The target is dihydropteroate synthase from Crossiella, an enzyme of bacterial folate synthesis. Its site for the binder is a mostly helical surface, where a stretch of nonpolar side chains is bordered by charged residues and a loop.

Target sequence: MTPLRFGSADRDLPGDRALVLAVVDPDVAAVETALAEGADLLDLGVAGPDLIAEVRARHPRLVLAATPGDMYAQCEAGVDLLDGTGGDTEIPETAAQYGVGLIAPTAKAADWSQWLQVPAAGVLLDCPPGPDLLRRLDQPTAWPRLITLPDNGFGDEALALAALAAWRGVRVFRSREVPRVRQALEMAASIHGSRPPAAVLRALT

The starting design is a 74-residue minibinder with three helices: NKMTAEEIVEYFIQNVDEEELEEFLESFKKSLDVLEKLMSEEDVSDSIKEDLEHMMDMTDEIIEYIEELIEEEQ

Co-folded model of the target and the binder:
Amino acid sequence: MTPLRFGSADRDLPGDRALVLAVVDPDVAAVETALAEGADLLDLGVAGPDLIAEVRARHPRLVLAATPGDMYAQCEAGVDLLDGTGGDTEIPETAAQYGVGLIAPTAKAADWSQWLQVPAAGVLLDCPPGPDLLRRLDQPTAWPRLITLPDNGFGDEALALAALAAWRGVRVFRSREVPRVRQALEMAASIHGSRPPAAVLRALT
Amino acid sequence: NKMTAEEIVEYFIQNVDEEELEEFLESFKKSLDVLEKLMSEEDVSDSIKEDLEHMMDMTDEIIEYIEELIEEEQ
């Protein structure tokens, strides 16, 4: 299992569970609410450096993600994870320069492999929800995966899919629906731990 | 240590009232319906089907336990 690390080694990031990356409106109250609801890391969108710095000052150990805007200013203000799903090659170059993590499109991960050499950075493969998702969950991958759950049409289908994806080893779930996703992921982990280990039973004799 | 359906339910309902318990029941039933739909898709591998079956089996056990709890309150 590849350890997840984005940005500074001083960040808090649980290593033994699926993570909720909460998409929040760019204000401090929304940040505090998402944390109280069970978020592990926050996606601040295209937030400017002033908001990022304010959140960082309040939460020195929190992992912060952003959609690229002024990437240099965002990284200097305390961003740990850049969303590279737009495919612009400047994004992985900036991530490597600042030693921050990167969300990479699956089709680009091999081409962007140079960011794997940044000691404090991690790579998440964007695993888009869609007609090919089940096939992608069946394939082995060299990097941990992230799924962004839908905002529009969010409901029981999205939660069941998140549970299946977590069962299949997806590591990060991006969503605005923090408490419902947190609960579904905890339930999936509990159910997974109770599955009978037929192969292990033979090993114990 | 592996958890039974009873232990899982008890862990999640420690501070919920009876109305919330019925909401959990409905949510698990909807989740089961979705898992069954995923099971029926054309591109589902045997490996994914096996995982879906395990998830559906435990979801059924959780539903049954919650239904028993609700009946005891009548």

All structures and binding outcomes described here come from computation, and none is measured. Each step alters the template, meaning the best design so far. Positions 1 to 74 refer to the binder, and residues with higher numbers belong to the target.

The first step is I to D at position 8, which in this model appears to leave the binder worse at binding the target. In helix 1, I8 rests against target S190 and I191, whereas D8 makes no lasting contact. The pose shifts and binder F12 loses target M187, suggesting that a carboxylate is a poor substitute at this largely nonpolar patch.

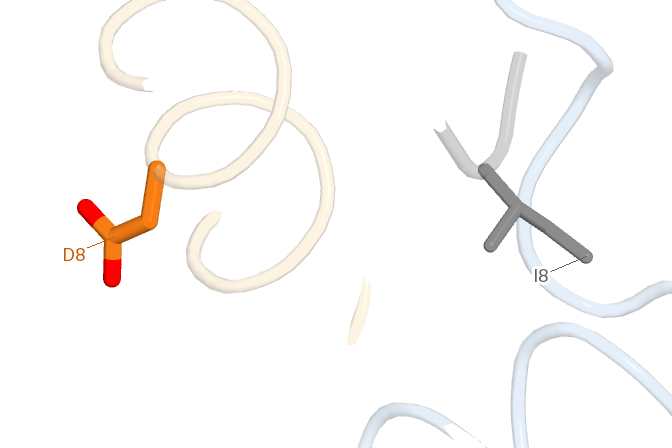
I to D at position 8, with the old binder laid onto the new pose, the old side chain gray and the new one orange; target residues, blue in the close-ups, are too distant to be drawn here. The close-ups each come from a single predicted structure, whose polar contacts are dashed; the text follows the consensus of the predictions, so the two can differ.

For I to Q at position 62, the takeaway is that predicted binding deteriorates. I62 in helix 3 lies against target I191, which the polar glutamine only grazes, so the likely cost is a hydrophobic contact.

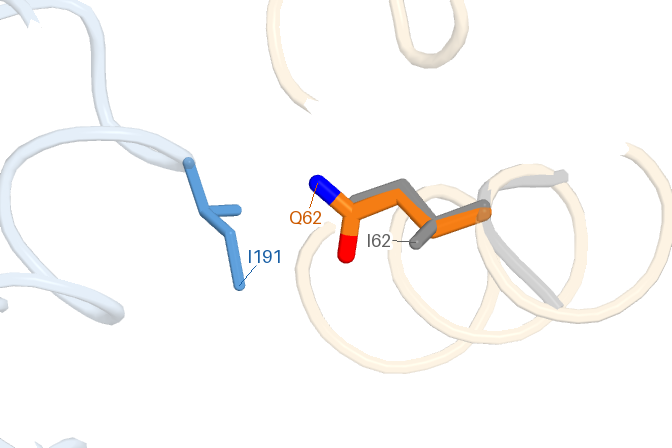
I to Q at position 62 beside target I191, with the old binder laid onto the new pose.

Were the binder to take on I to V at position 62, the expected result would be weaker binding. Valine is nonpolar but one carbon smaller, and it has no stable contact with target I191. Taken with the glutamine result, this suggests that both reach and hydrophobicity matter. The starting design remains the template.

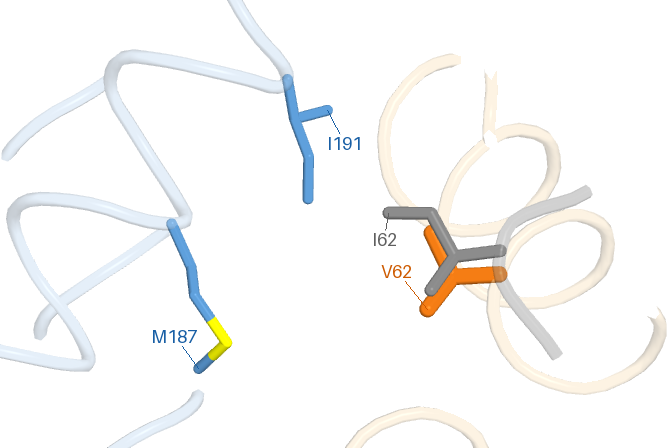
I to V at position 62, with target M187 and I191.

The change of S to R at position 31 greatly improves predicted affinity for the target. S31 in helix 2 only brushes target A160, while arginine extends along D156, L159 and A160. Its long side chain probably fills space that serine leaves empty, and its charge may suit the acidic D156, although the positive target R180 is also close. Elsewhere, binder F12 gains a backbone hydrogen bond to Q183, I8 loses contact with S190, and D51 loses its hydrogen bond to W167. This design becomes the template.

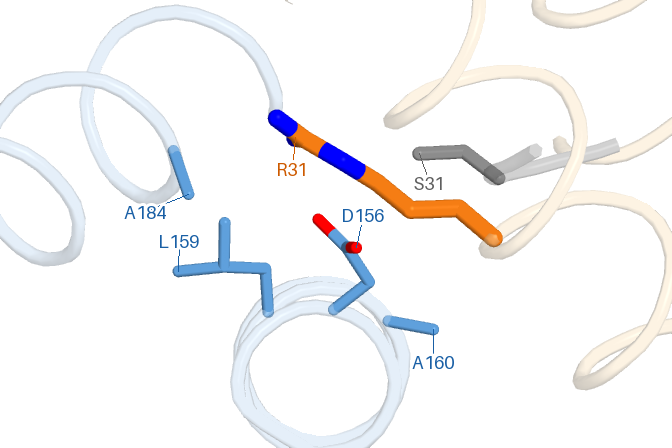
S to R at position 31, with target D156, L159, A160 and A184.

The variant with E to R at position 41 is predicted to bind the target about as well as the template. E41, in a loop, skims target L134; arginine settles against it and hydrogen bonds to the backbone of P131. Binder R31 also gains a salt bridge with D156, but L38 loses its contact with L134. The gains and the loss may cancel, and the change is not kept.

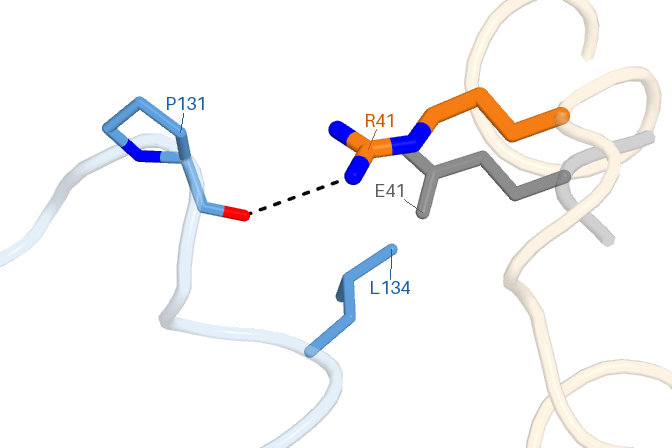
E to R at position 41, with target P131 and L134.

With Y to E at position 65 included, the binder is expected to track the template closely. Neither residue holds a contact with the target from this part of helix 3, which probably explains the tolerance. The template keeps Y65.

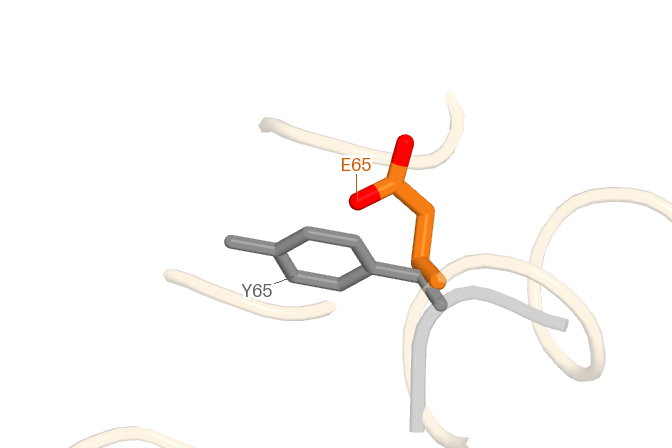
Y to E at position 65, with no target residue near enough to be drawn.

In this model, S to D at position 47 together with M to W at position 55 appears to leave the binder far worse at binding the target. S47 hydrogen bonds to target R168, which D47 hardly reaches despite its opposite charge. M55 nestles among target A163, L164 and W167; tryptophan keeps A163 and W167 but trades L164 for A188 and I191. The ring may be too bulky for the original fit, though either change could be responsible, and both are dropped.

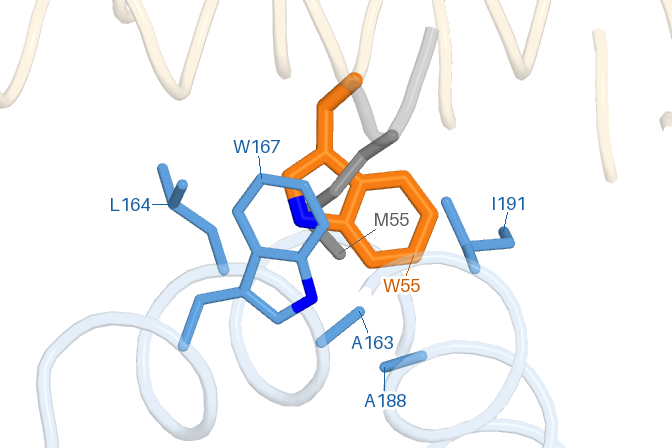
M to W at position 55, with target A163, L164, W167, A188 and I191.

For R to T at position 31 with S to E at position 45, the takeaway is that predicted binding deteriorates sharply. In the template, R31 covers target D156, L159 and A160, and S45 hydrogen bonds to target D138. The variant cannot be placed reliably on the target, so its contacts are unknown. Threonine lacks the reach of arginine, and glutamate could repel D138, but this step does not separate the two possibilities.

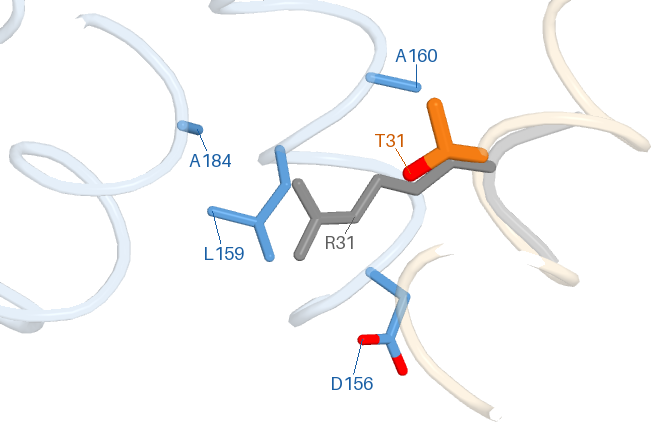
R to T at position 31, with target D156, L159, A160 and A184.

Were the binder to take on V to S at position 34, modelled binding would be essentially unchanged. V34 sits against target E157 and A160; serine keeps E157 and hydrogen bonds to the backbone of D156. Binder M3, I8 and L35 gain contacts with P196, S190 and A160, respectively, while R31 comes away from D156 and the hydrogen bonds from F12 to Q183 and from S27 to D156 disappear. The exchange seems even, and V34 stays.

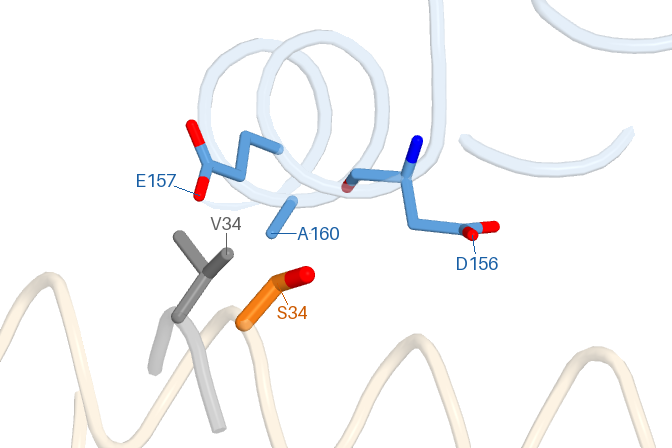
V to S at position 34, with target D156, E157 and A160.

Combining N to S at position 1 with F to R at position 12 weakens predicted affinity. Position 1 goes from no lasting contact to a faint one with target G193. R12 lies against target E186 and M187 as F12 does, but hydrogen bonds to S190 and lacks the backbone bond to Q183. Binder R31 gains a salt bridge with D156 and is no longer close to R180. These contacts do not clearly explain the decline; an aromatic ring may suit M187 better, but neither change is tested alone.

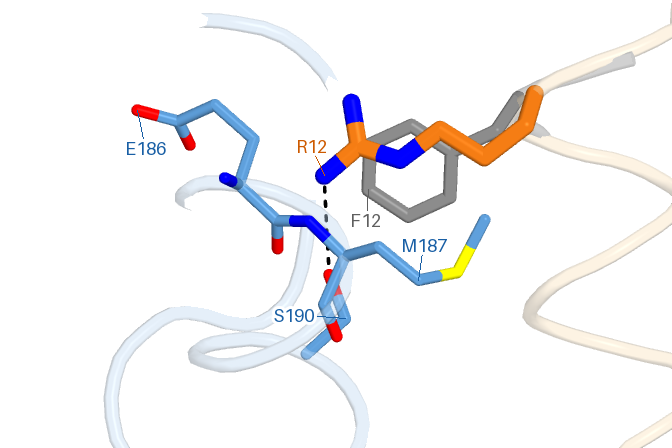
F to R at position 12, with target E186, M187 and S190 and the old binder laid onto the new pose.

The variant with M to V at position 58 is computed to bind the target worse. Both side chains meet target I191 from helix 3, so no lost contact accounts for the result. A short, beta-branched valine may fill the space less well or favor the helix less than methionine.

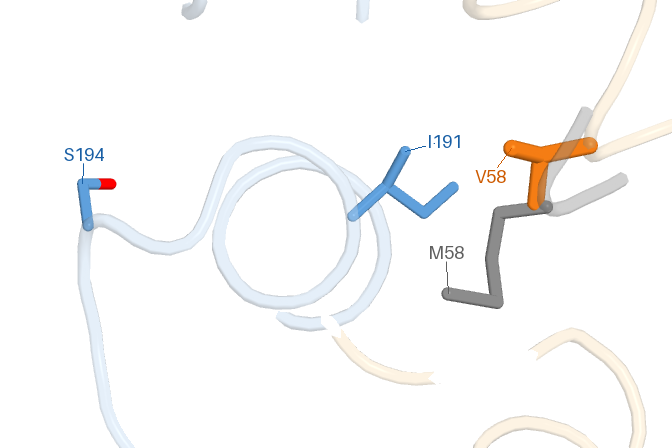
M to V at position 58, with target I191 and S194.

With S to Y at position 45 and M to V at position 55 included, the binder is expected to underperform the template by a wide margin. The changes replace the serine that bonds to target D138 and the methionine seated among A163, L164 and W167. The resulting complex is too uncertain for new contacts to be read. Tyrosine may crowd the loop, valine may be too short for its place, or both.

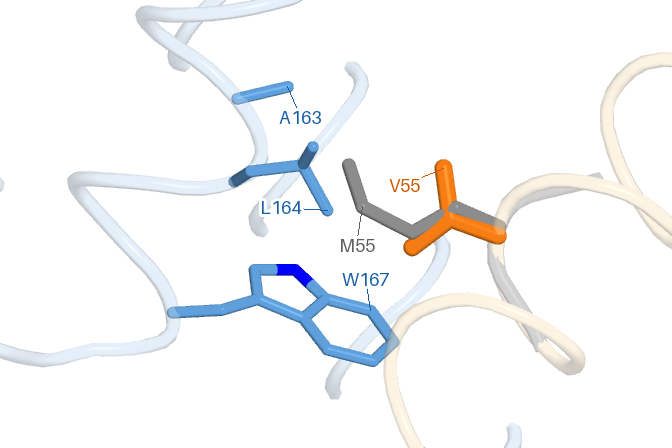
M to V at position 55, with target A163, L164 and W167.

In this model, I to L at position 13 together with M to L at position 55 appears to leave the binder better at binding the target. Loop residue I13 has no persistent contact, whereas L13 lightly touches target Q183 and M187. L55 retains A163, L164 and W167, plausibly because leucine resembles methionine in size and hydrophobicity. Binder M3 gains a backbone-to-backbone hydrogen bond with S190, L35 reaches A160 and I48 reaches L137, while F12 loses its bond to Q183. The benefit may come from closer seating overall and cannot be assigned to either change alone. Both join R31 in the new template.

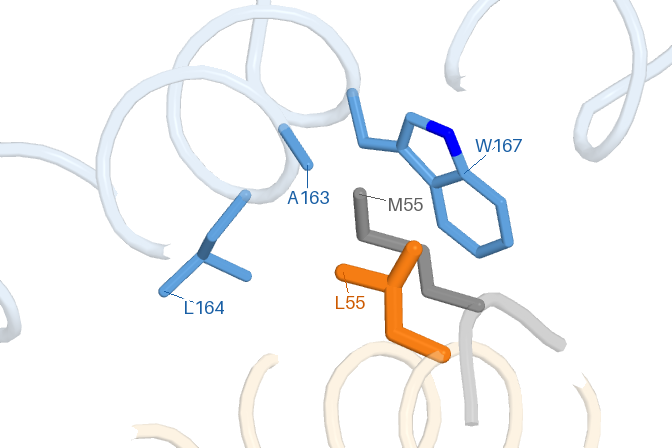
M to L at position 55, with target A163, L164 and W167.

For K to N at position 2 with K to N at position 30, the takeaway is that predicted binding holds steady. K2 leans on target H192, while N2 only skirts S190 through G193. N30 preserves the lysine's contact with target D156 and adds a hydrogen bond to it, and binder M3 loses its backbone bond to S190. Neither lysine seems essential, but the template is left as it is.

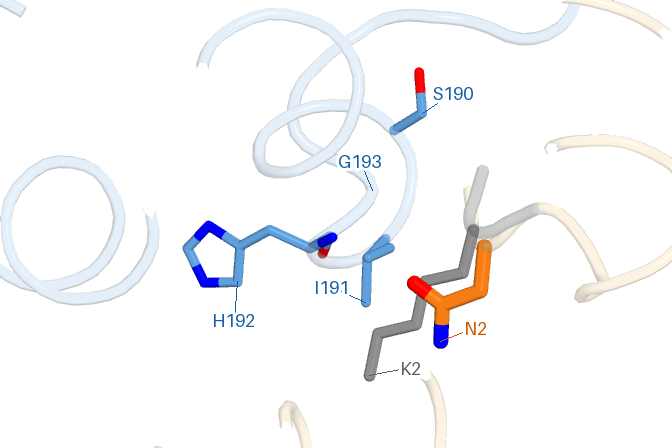
K to N at position 2, with target S190, I191, H192 and G193.

Were the binder to take on L to M at position 38, the expected result would be no appreciable change in binding. L38 in helix 2 contacts target L134, and methionine reaches both L134 and L161. Either nonpolar side chain appears adequate, and L38 is retained.

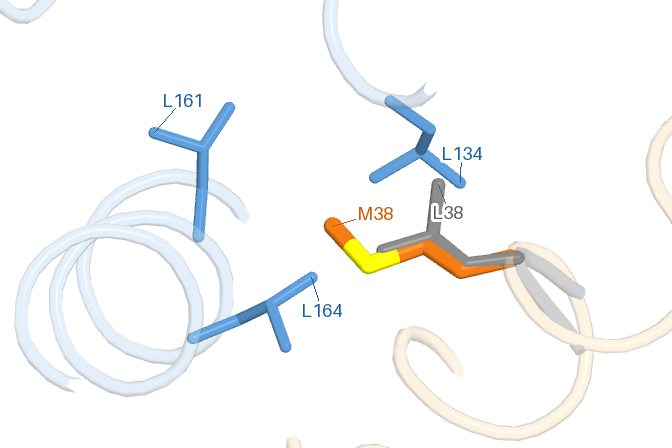
L to M at position 38, with target L134, L161 and L164.

Pairing N to S at position 15 with S to D at position 27 greatly weakens predicted affinity. Position 15 gives up only a marginal contact with target R202. In helix 2, S27 hydrogen bonds to target D156, whereas D27 puts a negative charge beside that carboxylate. Binder M3 loses its bond to S190 and R31 loses A160, though F12 gains contact with Q183 and D51 settles against R168. Repulsion is a plausible cause, but the aspartate is not tested alone.

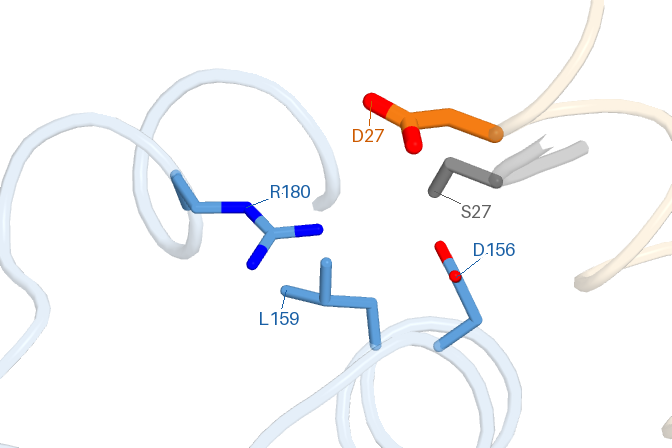
S to D at position 27, with target D156, L159 and R180.

The variant with S to E at position 27 is predicted to bind the target worse. Glutamate forms a salt bridge with target R180, but it also lies against D156, replacing the serine's hydrogen bond with a meeting of like charges. Binder I48 loses L137 as well. Both acidic variants are consistent with a penalty near D156, which the salt bridge apparently fails to repay.

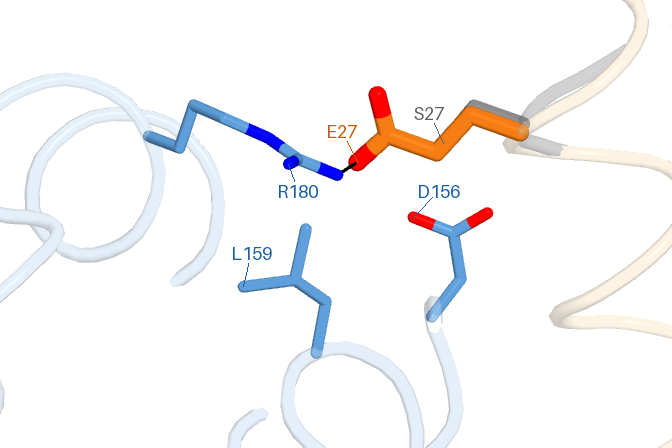
S to E at position 27, with target D156, L159 and R180.

With F to Y at position 28 included, the binder is expected to underperform the template. Both rings rest on target M187 from helix 2. Binder M3 loses its backbone bond to S190, but the same loss is tolerated in the double asparagine variant, so the contacts offer no clear explanation. The added hydroxyl may be poorly accommodated in nonpolar surroundings.

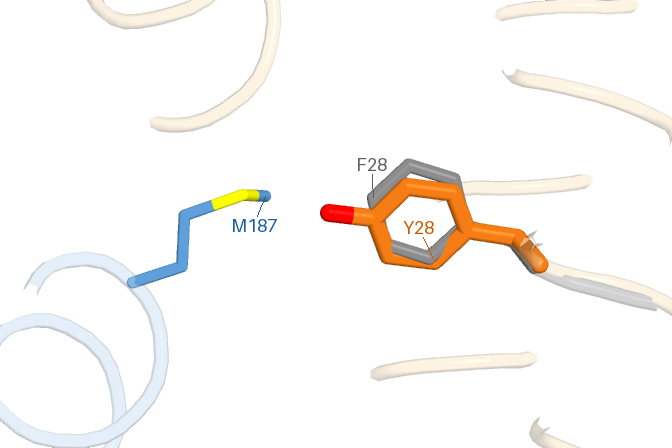
F to Y at position 28, with target M187.

The best design overall carries S to R at position 31, I to L at position 13 and M to L at position 55. It is predicted to bind far better than the starting design, and its interface is modelled with confidence.

Final sequence: NKMTAEEIVEYFLQNVDEEELEEFLESFKKRLDVLEKLMSEEDVSDSIKEDLEHLMDMTDEIIEYIEELIEEEQ

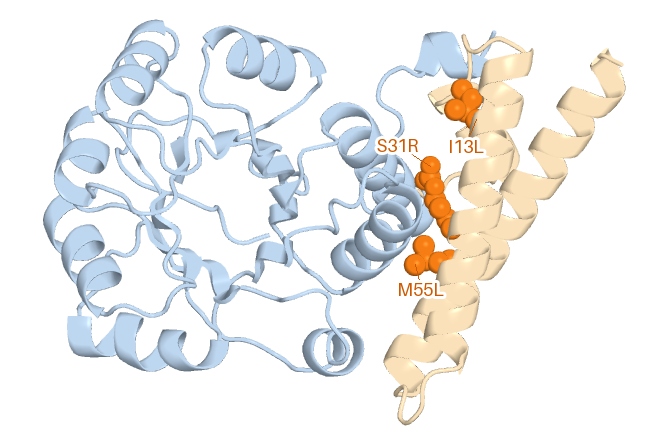
The whole final complex, with the target pale blue, the binder pale orange and the side chains that differ from the start as orange spheres.

For this target, the predictions favor a binder that covers the nonpolar stretch with well-fitted hydrophobic side chains. These include I8 and M58 against target I191, phenylalanine at positions 12 and 28 against M187, and a leucine-sized residue at position 55 among A163, L164 and W167. Isoleucine is also preferred at position 62, although its contact with I191 is not evident in the final complex. At the acidic edge, the predictions favor the long arginine at position 31, across target D156, L159 and A160, and an uncharged hydrogen-bonding serine at position 27. Near target D138 and R168, the final model uses hydrogen bonds from binder S45 and S47, nonpolar contact from I48 and a salt bridge from D51, none of them tested singly.

Positions 2, 30, 34, 38, 41 and 65 tolerate the changes tried. The predictions disfavor acidic residues at positions 8 and 27, valine at 58 or 62, and added polarity at 28 or 62. On the weaker evidence of paired changes, they also disfavor arginine at 12, tryptophan or valine at 55, and larger or acidic replacements for the serines at 45 and 47.